Target, bacterial small ribosomal subunit protein uS17: MSETTVERGTRKVRKGTVVSKSGDKSITVRVERRLLHPIYGKVVKTSKKFHAHDEANVAKVGDTVTIMETRPLSKTKRWRLVSVEEK

Starting binder, a nanobody (VHH): EVQLVESGGGLVQPGGSLRLSCAASGSISNILYKAWYRQAPGKGRELVAGILAIGATEYADSVKGRFTISRDNAKNTLYLQMNSLRPEDTAVYYCAFEILDEESLTALAYWGQGTLVTVSS

The two are predicted to dock like this:
């Protein structure tokens, strides 16, 4: 049988902006979210910072990047750099 | 639709080599990760080697130094060079491409049908 199967993964993916580098191969990525304020009924932007590993050491502050969770093992979960968007 | 077709499996003696190929067809965008997994009879599927879109590679400890993952982005082809093969490498080897699912913000995995590798005297 030569059929390709498709499975939804459980590994989360986020896009954001590199806001800092910490040591070698470590980046901090800000990911924005939009929320509807429950009282005022208008859109509010919030952000969350993620720490990710950049093995190739290619990301720079200001880059738009995609990060992905590592495999869910007994270790602590980590994020890793998957791609850098070019302009 | 994406289709993945593995090839290159077969019967080989211990110490031998094989090169697996995985050809991807269809229009593919937002590929995050390409990998080879294997599943021996009665065992779960395990990661053998993977390559991230940015180019960084990963290897299971059991194959480091013996297996090499590589890709040809122009041909949408993923490779696994397997050297110094051992009987414990006997398994069905699966190619997987993971792409971004924008709706769920998770990876969506496409799996090939698998190619059998048997390492036996």
């Amino acid at each position: 049988m030569s059929e390709t199967t498709v499975e939804r993964g459980t590994r989360k993916v986020r896009k954001g902006t590199v806001v800092s580098k910490s040591g070698d191969k470590s980046i901090t990525v800000r990911v924005e979210r939009r929320l509807l304020h429950p009282i005022y009924g208008k859109v509010v932007k919030t952000s969350k910072k993620f720490h990710a590993h950049d093995e190739a050491n290619v990301a720079k502050v200001g880059d738009t990047v995609t990060i992905m969770e590592t495999r869910p093992l007994s270790k602590t979960k980590r994020w890793r750099l998957v791609s850098v968007e070019e302009k | 639709e994406v289709q993945l077709v593995e090839s290159g499996g077969g019967l080989v003696q211990p110490g031998g080599s094989l090169r697996l190929s995985c050809a991807a067809s269809g229009s593919i965008s937002n590929i995050l990760y390409k990998a080879w997994y294997r599943q021996a009879p009665g065992k779960g599927r395990e990661l053998v080697a993977g390559i991230l879109a940015i180019g960084a590679t990963e290897y299971a400890d059991s194959v480091k130094g013996r297996f090499t993952i590589s890709r040809d982005n122009a041909k949408n082809t993923l490779y696994l060079q397997m050297n110094s093969l051992r009987p414990e490498d006997t398994a069905v080897y699966y190619c997987a491409f993971e792409i971004l699912d924008e709706e769920s913000l998770t990876a969506l995995a496409y799996w090939g049908q698998g190619t059998l590798v048997t390492v036996s005297s």

The site has two parts. The binder's CDR3 and the framework after it run along target residues 3 to 14, pairing backbone to backbone, while CDR1 and CDR2 sit against a patch around target Met68, Arg80 and Val82. Numbering is sequential along each chain, with no antibody scheme. All structures and binding effects here are computed, and none is measured. Each mutant is compared with the parent, meaning the best design so far, and every change is to the binder.

Lys34→Arg with Ile99→Val makes for an essentially unchanged binder in the prediction. Neither position, in CDR1 and CDR3 respectively, holds a steady contact with the target before or after, so these conservative swaps have little to act on.

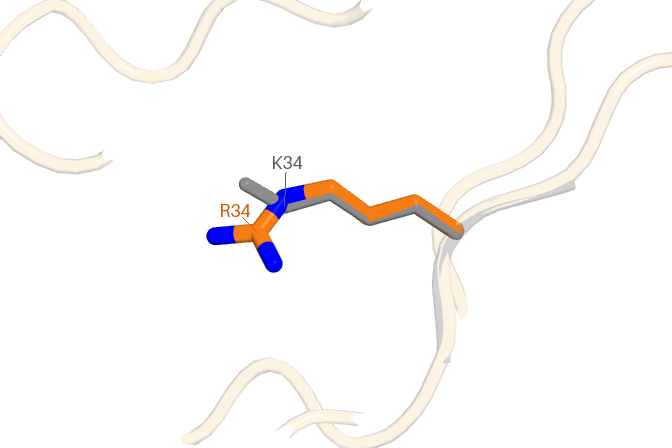
Lys34→Arg, with no target residue near enough to draw; close-ups show the old side chain in gray, the new in orange and target residues in blue. In every panel, a dashed line is a polar contact in that particular model; some don't hold up in repeat predictions, and the text doesn't count them.

Carrying Tyr110→Ser, the binder is predicted to be no different from the parent. The CDR3 tyrosine lies against target Thr4 and Val6, and the small serine keeps no steady contact. Binder Leu4 and Leu105 also lose backbone hydrogen bonds, and Leu108 leaves target Val6. The contacts don't explain why this costs so little.

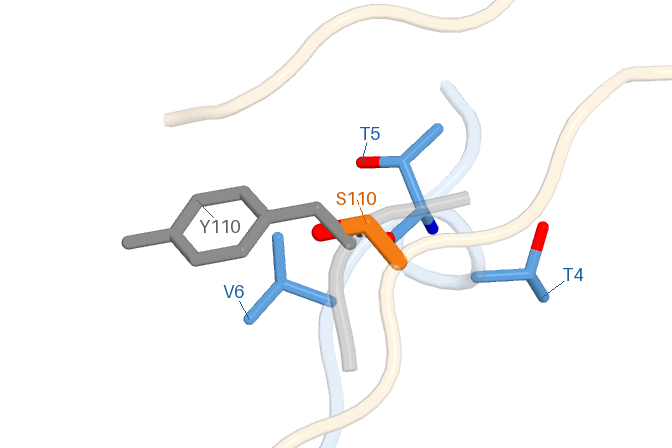
Tyr110→Ser beside target Thr4, Thr5 and Val6.

The Leu108→Ile form is predicted to perform better, and it becomes the parent. In CDR3, leucine touches target Val6 and Arg8, and isoleucine only Arg8. Nearby, though, binder Glu98 gains a hydrogen bond to target Thr10 and binder Thr106 settles against Gly9. Beta-branched residues favor an extended backbone, so isoleucine may help CDR3 lie along the target.

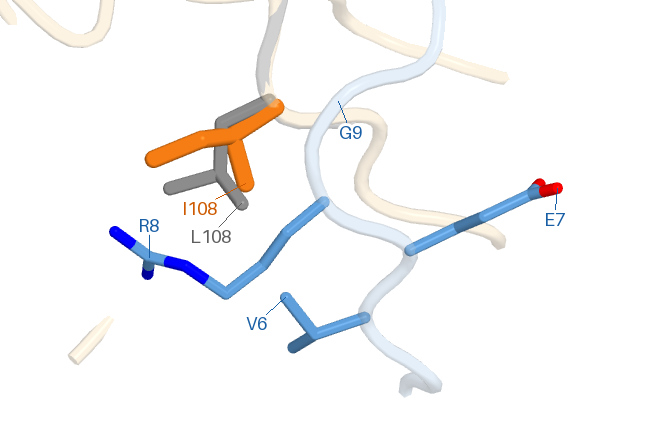
Leu108→Ile beside target Val6, Glu7, Arg8 and Gly9.

The modeled complex suggests that Ile108→Arg loosens binding. Arginine makes no steady contact where isoleucine rests on target Arg8, and the bond from binder Glu98 to Thr10 goes too. A flexible cation is probably a poor neighbor for another arginine, whose hydrocarbon stem offers a surface for nonpolar packing.

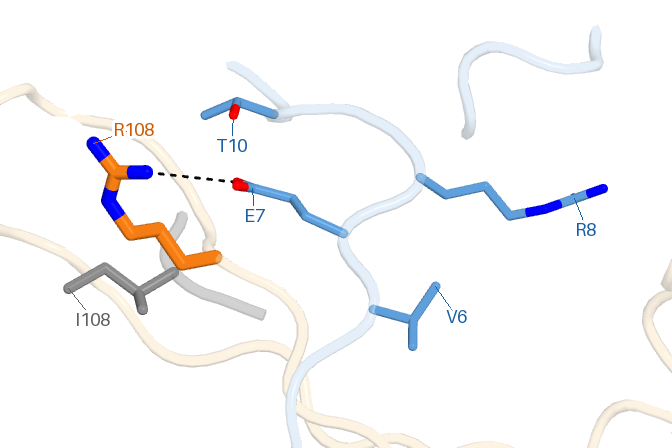
Ile108→Arg beside target Val6, Glu7, Arg8 and Thr10.

Ile54→Val makes for a binder predicted to match the parent. This CDR2 isoleucine touches target Val58, Val82 and Ser83 and forms a backbone hydrogen bond with Val82. The shorter valine keeps just the Val82 packing and bond, which suggests these matter more than the extra reach.

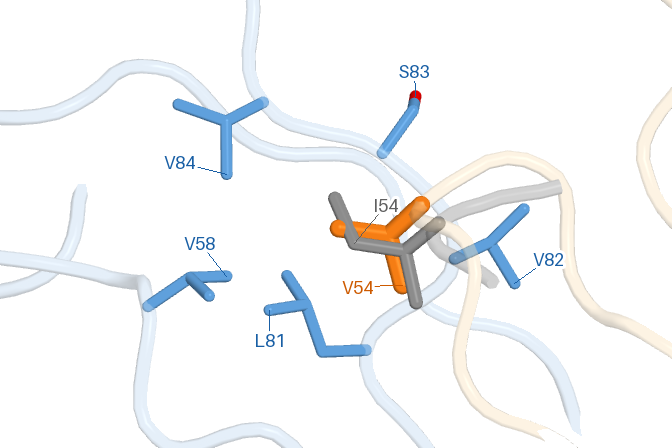
Ile54→Val beside target Val58, Val82 and Ser83.

With Leu32→Trp and Ile108→Leu, the binder is expected to be far weaker than the parent. It no longer docks in any reliable way, so there are no new contacts to read. In the parent, CDR1 Leu32 fits against target Met68 and Val82, and Ile108 against Arg8. The starting design docks with Leu108, so I suspect the bulky tryptophan, though it is not tested alone.

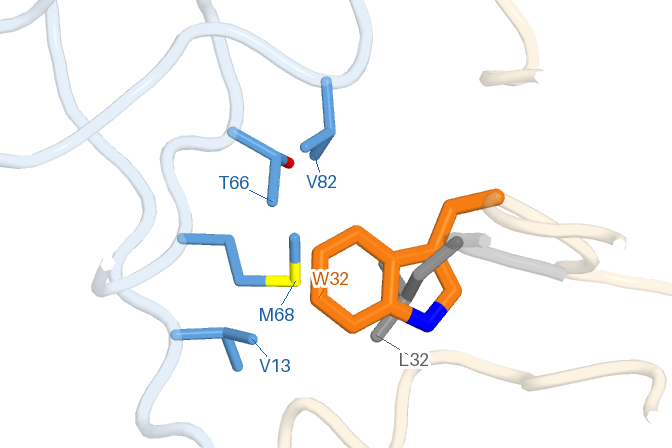
Leu32→Trp beside target Val13, Thr66, Met68 and Val82.

The Asp101→Glu, Leu105→Arg form performs on a par with the parent in the model. Both changes are in CDR3. Aspartate only grazes target Arg8, while the longer glutamate forms a salt bridge with it. Arg105 keeps the backbone bonds to target Val13 and Arg14 and adds packing on target Arg14 and Arg33, but brings like charges together. The effects may cancel, or both may be small.

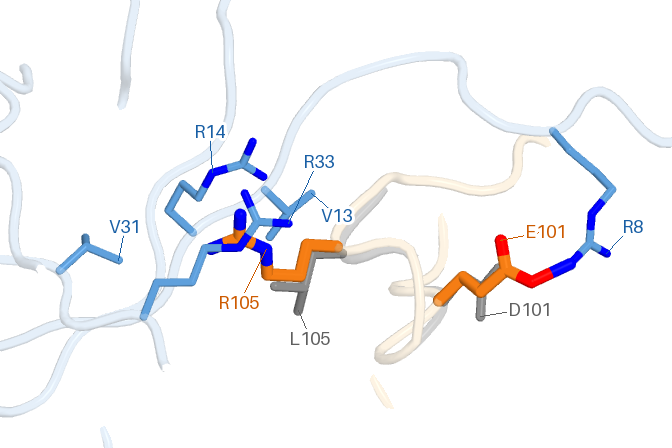
Leu105→Arg and Asp101→Glu beside target Arg8, Val13, Arg14 and Arg33.

The modeled complex suggests that Leu105→Gly does not change binding. The backbone hydrogen bonds to target Val13 and Arg14 survive with no side chain at all, so this position seems to work through its main chain.

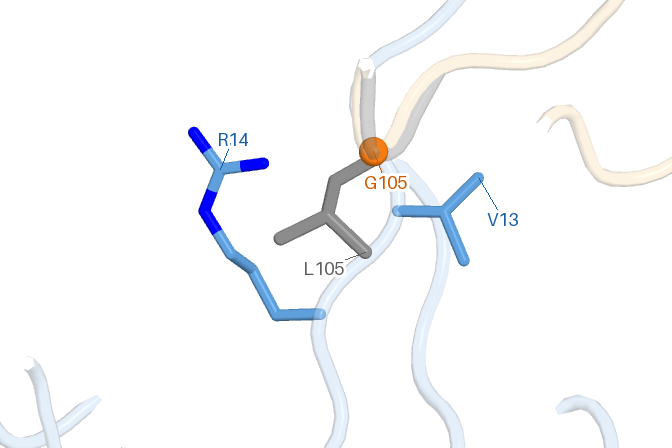
Leu105→Gly beside target Val13 and Arg14.

Leu105→Trp with Ala107→His makes for a worse predicted binder. Tryptophan adds packing on target Val13 and Lys15 but drops the bond to Arg14. Ala107 pairs its backbone with target Gly9, Thr10 and Arg11; histidine adds side-chain contacts with Gly9 and Arg11 but loses Thr10, as does binder Glu98. Extra bulk may disturb the close pairing, although the two changes can't be separated.

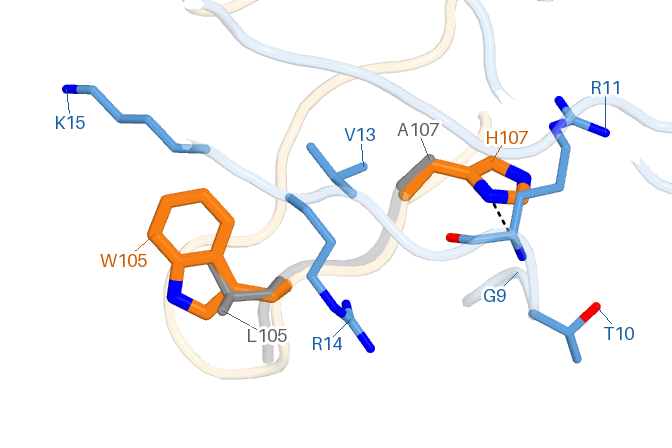
Ala107→His and Leu105→Trp along target Gly9 to Arg11 and Val13 to Lys15.

Carrying Ile54→Pro and Leu100→Phe, the binder is predicted to be weaker than the parent. In CDR3, phenylalanine touches target Val13 just as leucine does. Proline still touches target Val82 but loses Val58, Ser83 and the backbone bond to Val82. It has no amide hydrogen to donate, making it the likelier cause, though this pair doesn't prove that.

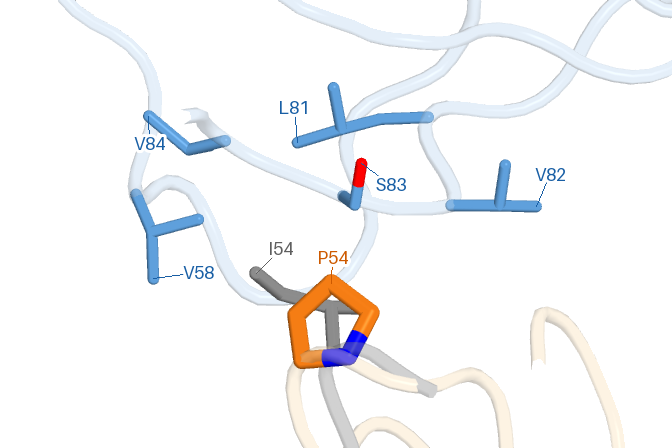
Ile54→Pro beside target Val58, Val82 and Ser83.

The Ile54→Phe form is predicted to perform worse than the parent. The ring lies on target Leu81 and Val82, but the backbone bond to Val82 is gone, and neighboring binder Ala53 and Ala56 lose their packing. The ring probably pushes CDR2 out of place. Valine keeps that bond and is tolerated, whereas both mutants lacking it fall behind.

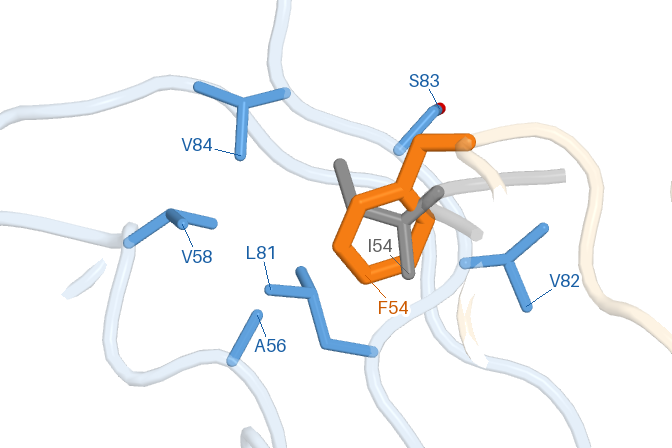
Ile54→Phe beside target Val58, Leu81, Val82 and Ser83.

The modeled complex suggests that Glu102→Thr leaves binding as it is. This CDR3 glutamate only brushes target Lys15, and threonine has no steady contact. With no settled salt bridge, there is apparently little to lose.

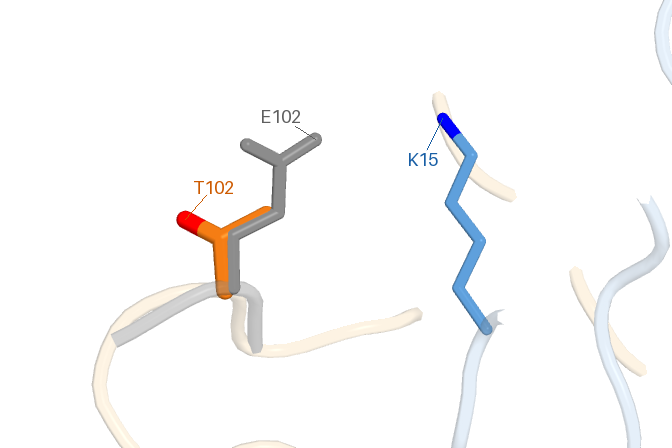
Glu102→Thr near target Lys15.

Tyr110→Thr makes for a worse binder in the prediction. Like serine, threonine gives up the packing on target Thr4 and Val6, and the backbone bonds from binder Leu4 and Leu105 go. This time the binder also shifts on the target, and its Glu98 loses Thr10. Serine was tolerated in the Leu108 design, so the difference could lie in the parent or in threonine itself.

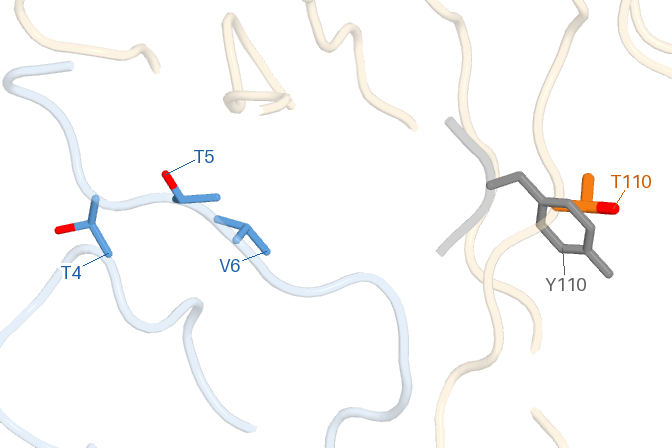
Tyr110→Thr beside target Thr4, Thr5 and Val6.

Carrying Leu105→Lys, the binder is expected to bind no differently from the parent. Lysine keeps the backbone bonds to target Val13 and Arg14 and adds nothing, again pointing to a main-chain role.

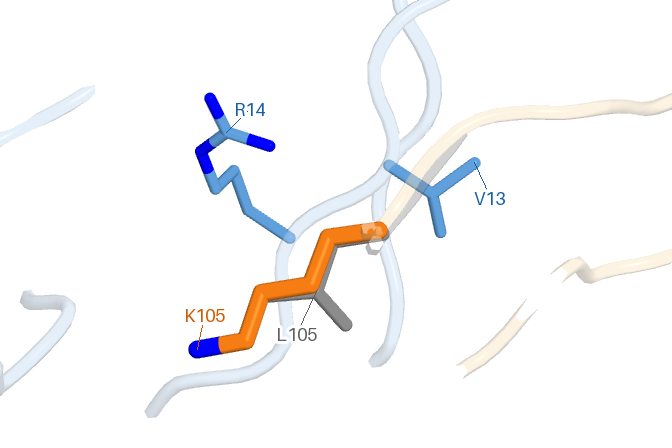
Leu105→Lys beside target Val13 and Arg14.

The Tyr33→Glu, Ala109→Lys form is predicted to perform better, and it takes over as the parent. In CDR1, tyrosine packs against target Arg11 and Met68, whereas glutamate forms salt bridges with Arg11 and Arg71. In CDR3, lysine simply keeps alanine's backbone bond with target Glu7. Binder Leu4 and Trp111 lose hydrogen bonds. An acid between two arginines is the plausible source of the gain, but neither change is tested alone.

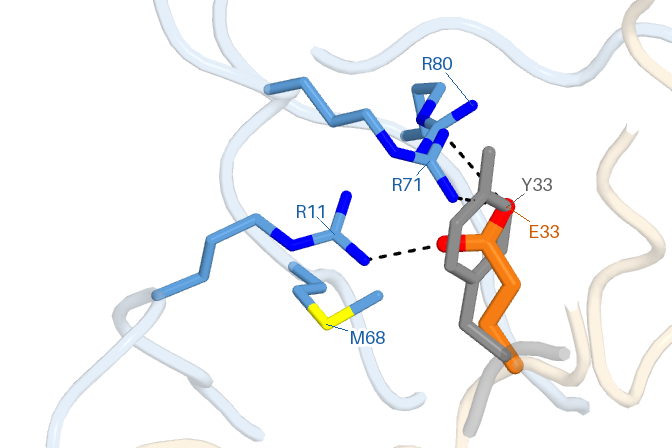
Tyr33→Glu beside target Arg11, Met68, Arg71 and Arg80.

The modeled complex suggests that Lys34→Gln with Ala53→Arg does not alter binding. Position 34 again has no steady contact. In CDR2, arginine keeps alanine's packing on target Val82 and extends to Ser83, but finds no salt bridge.

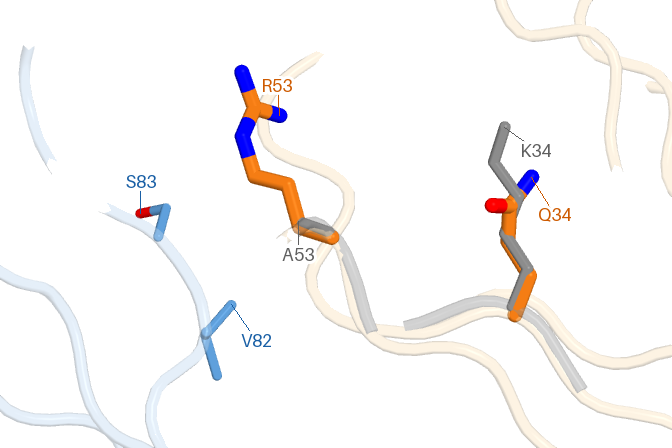
Ala53→Arg and Lys34→Gln, with target Val82 and Ser83.

Thr106→Ile makes for a worse predicted binder. The CDR3 threonine lies against target Gly9, while isoleucine packs on Arg8 instead. Binder Ala107 and Glu98 both lose their hydrogen bonds to target Thr10. The larger, nonpolar side chain seems to disturb this stretch, and bonds regained by binder Leu4 and Trp111 don't make up for it.

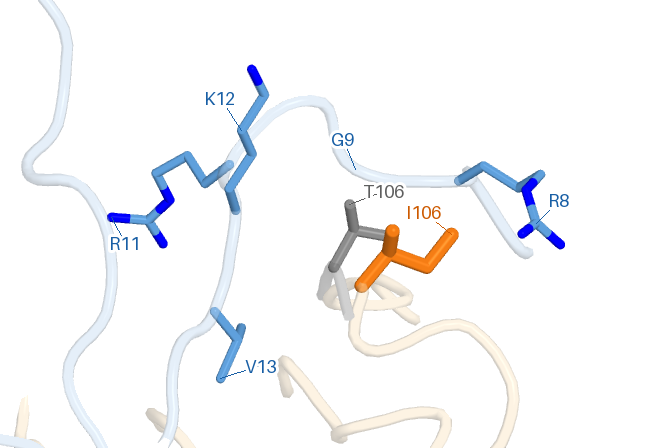
Thr106→Ile beside target Arg8, Gly9 and Arg11.

Carrying Leu52→Asn, the binder is predicted to be weaker than the parent. The CDR2 leucine rests on target Arg80. Asparagine instead hydrogen-bonds to the backbone of target Leu81 and touches Val82, while binder Leu32 and Ala53 lose Val82 and Ile54 loses Val58. The new polar bond appears to be a poor trade for that nonpolar packing.

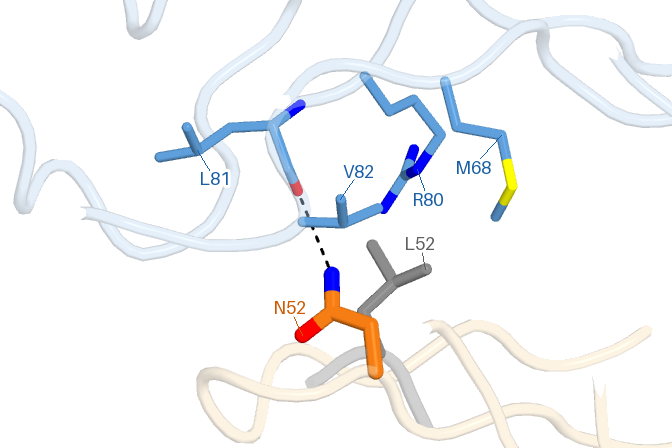
Leu52→Asn beside target Met68, Arg80, Leu81 and Val82.

The Leu105→Met form performs on a par with the parent in the model. Methionine keeps the backbone bond with target Val13 and adds packing on Val13, Arg14 and Lys15. As with arginine, extra side-chain contact here brings no evident benefit.

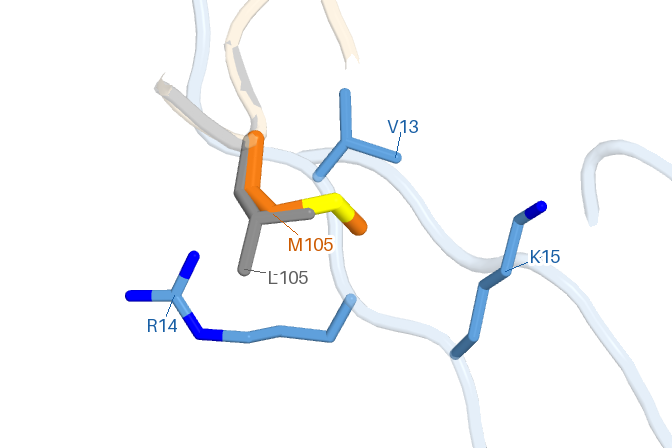
Leu105→Met beside target Val13, Arg14 and Lys15.

The best design overall carries Tyr33→Glu, Leu108→Ile and Ala109→Lys. It is predicted to bind far better than the starting design, with moderate confidence in the modeled interface.

Final sequence: EVQLVESGGGLVQPGGSLRLSCAASGSISNILEKAWYRQAPGKGRELVAGILAIGATEYADSVKGRFTISRDNAKNTLYLQMNSLRPEDTAVYYCAFEILDEESLTAIKYWGQGTLVTVSS

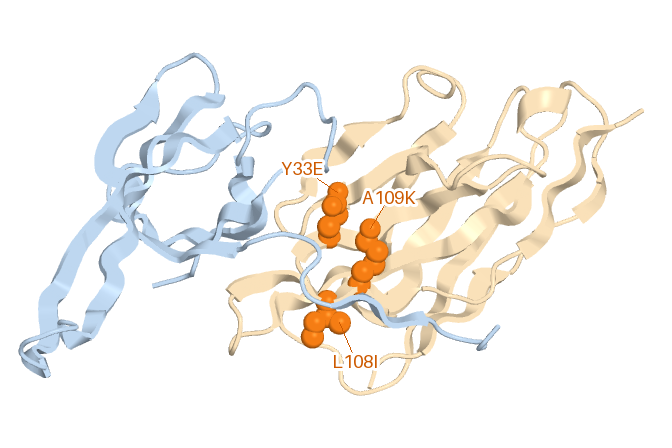
The whole final complex, with the target in pale blue, the binder in pale orange and the changed side chains as orange spheres.

For this target, the predictions favor a binder whose positions 105, 107, 109 and 111 pair backbone to backbone along target Thr5 to Val13. Keep that stretch close, with Thr106 and a small Ala107, since mutants that lose the bonds to target Thr10 fare worse. Isoleucine suits position 108 better than leucine or arginine, and tyrosine is the safer choice at 110. Position 105 accepts anything from glycine to methionine or arginine, and 34 and 102 seem to matter little.

Around target Val82, the predictions favor medium-sized aliphatic residues: leucine at binder positions 32 and 52, and isoleucine or valine at 54 with its backbone bond intact. Avoid phenylalanine at 54 and asparagine at 52, and be wary of Pro54, Trp32 and His107, each seen only in an unfavorable pair. Facing target Arg11, Arg71 and Arg80, the favored design places acids, binder Glu33, Glu58 and Glu98, within salt-bridge reach.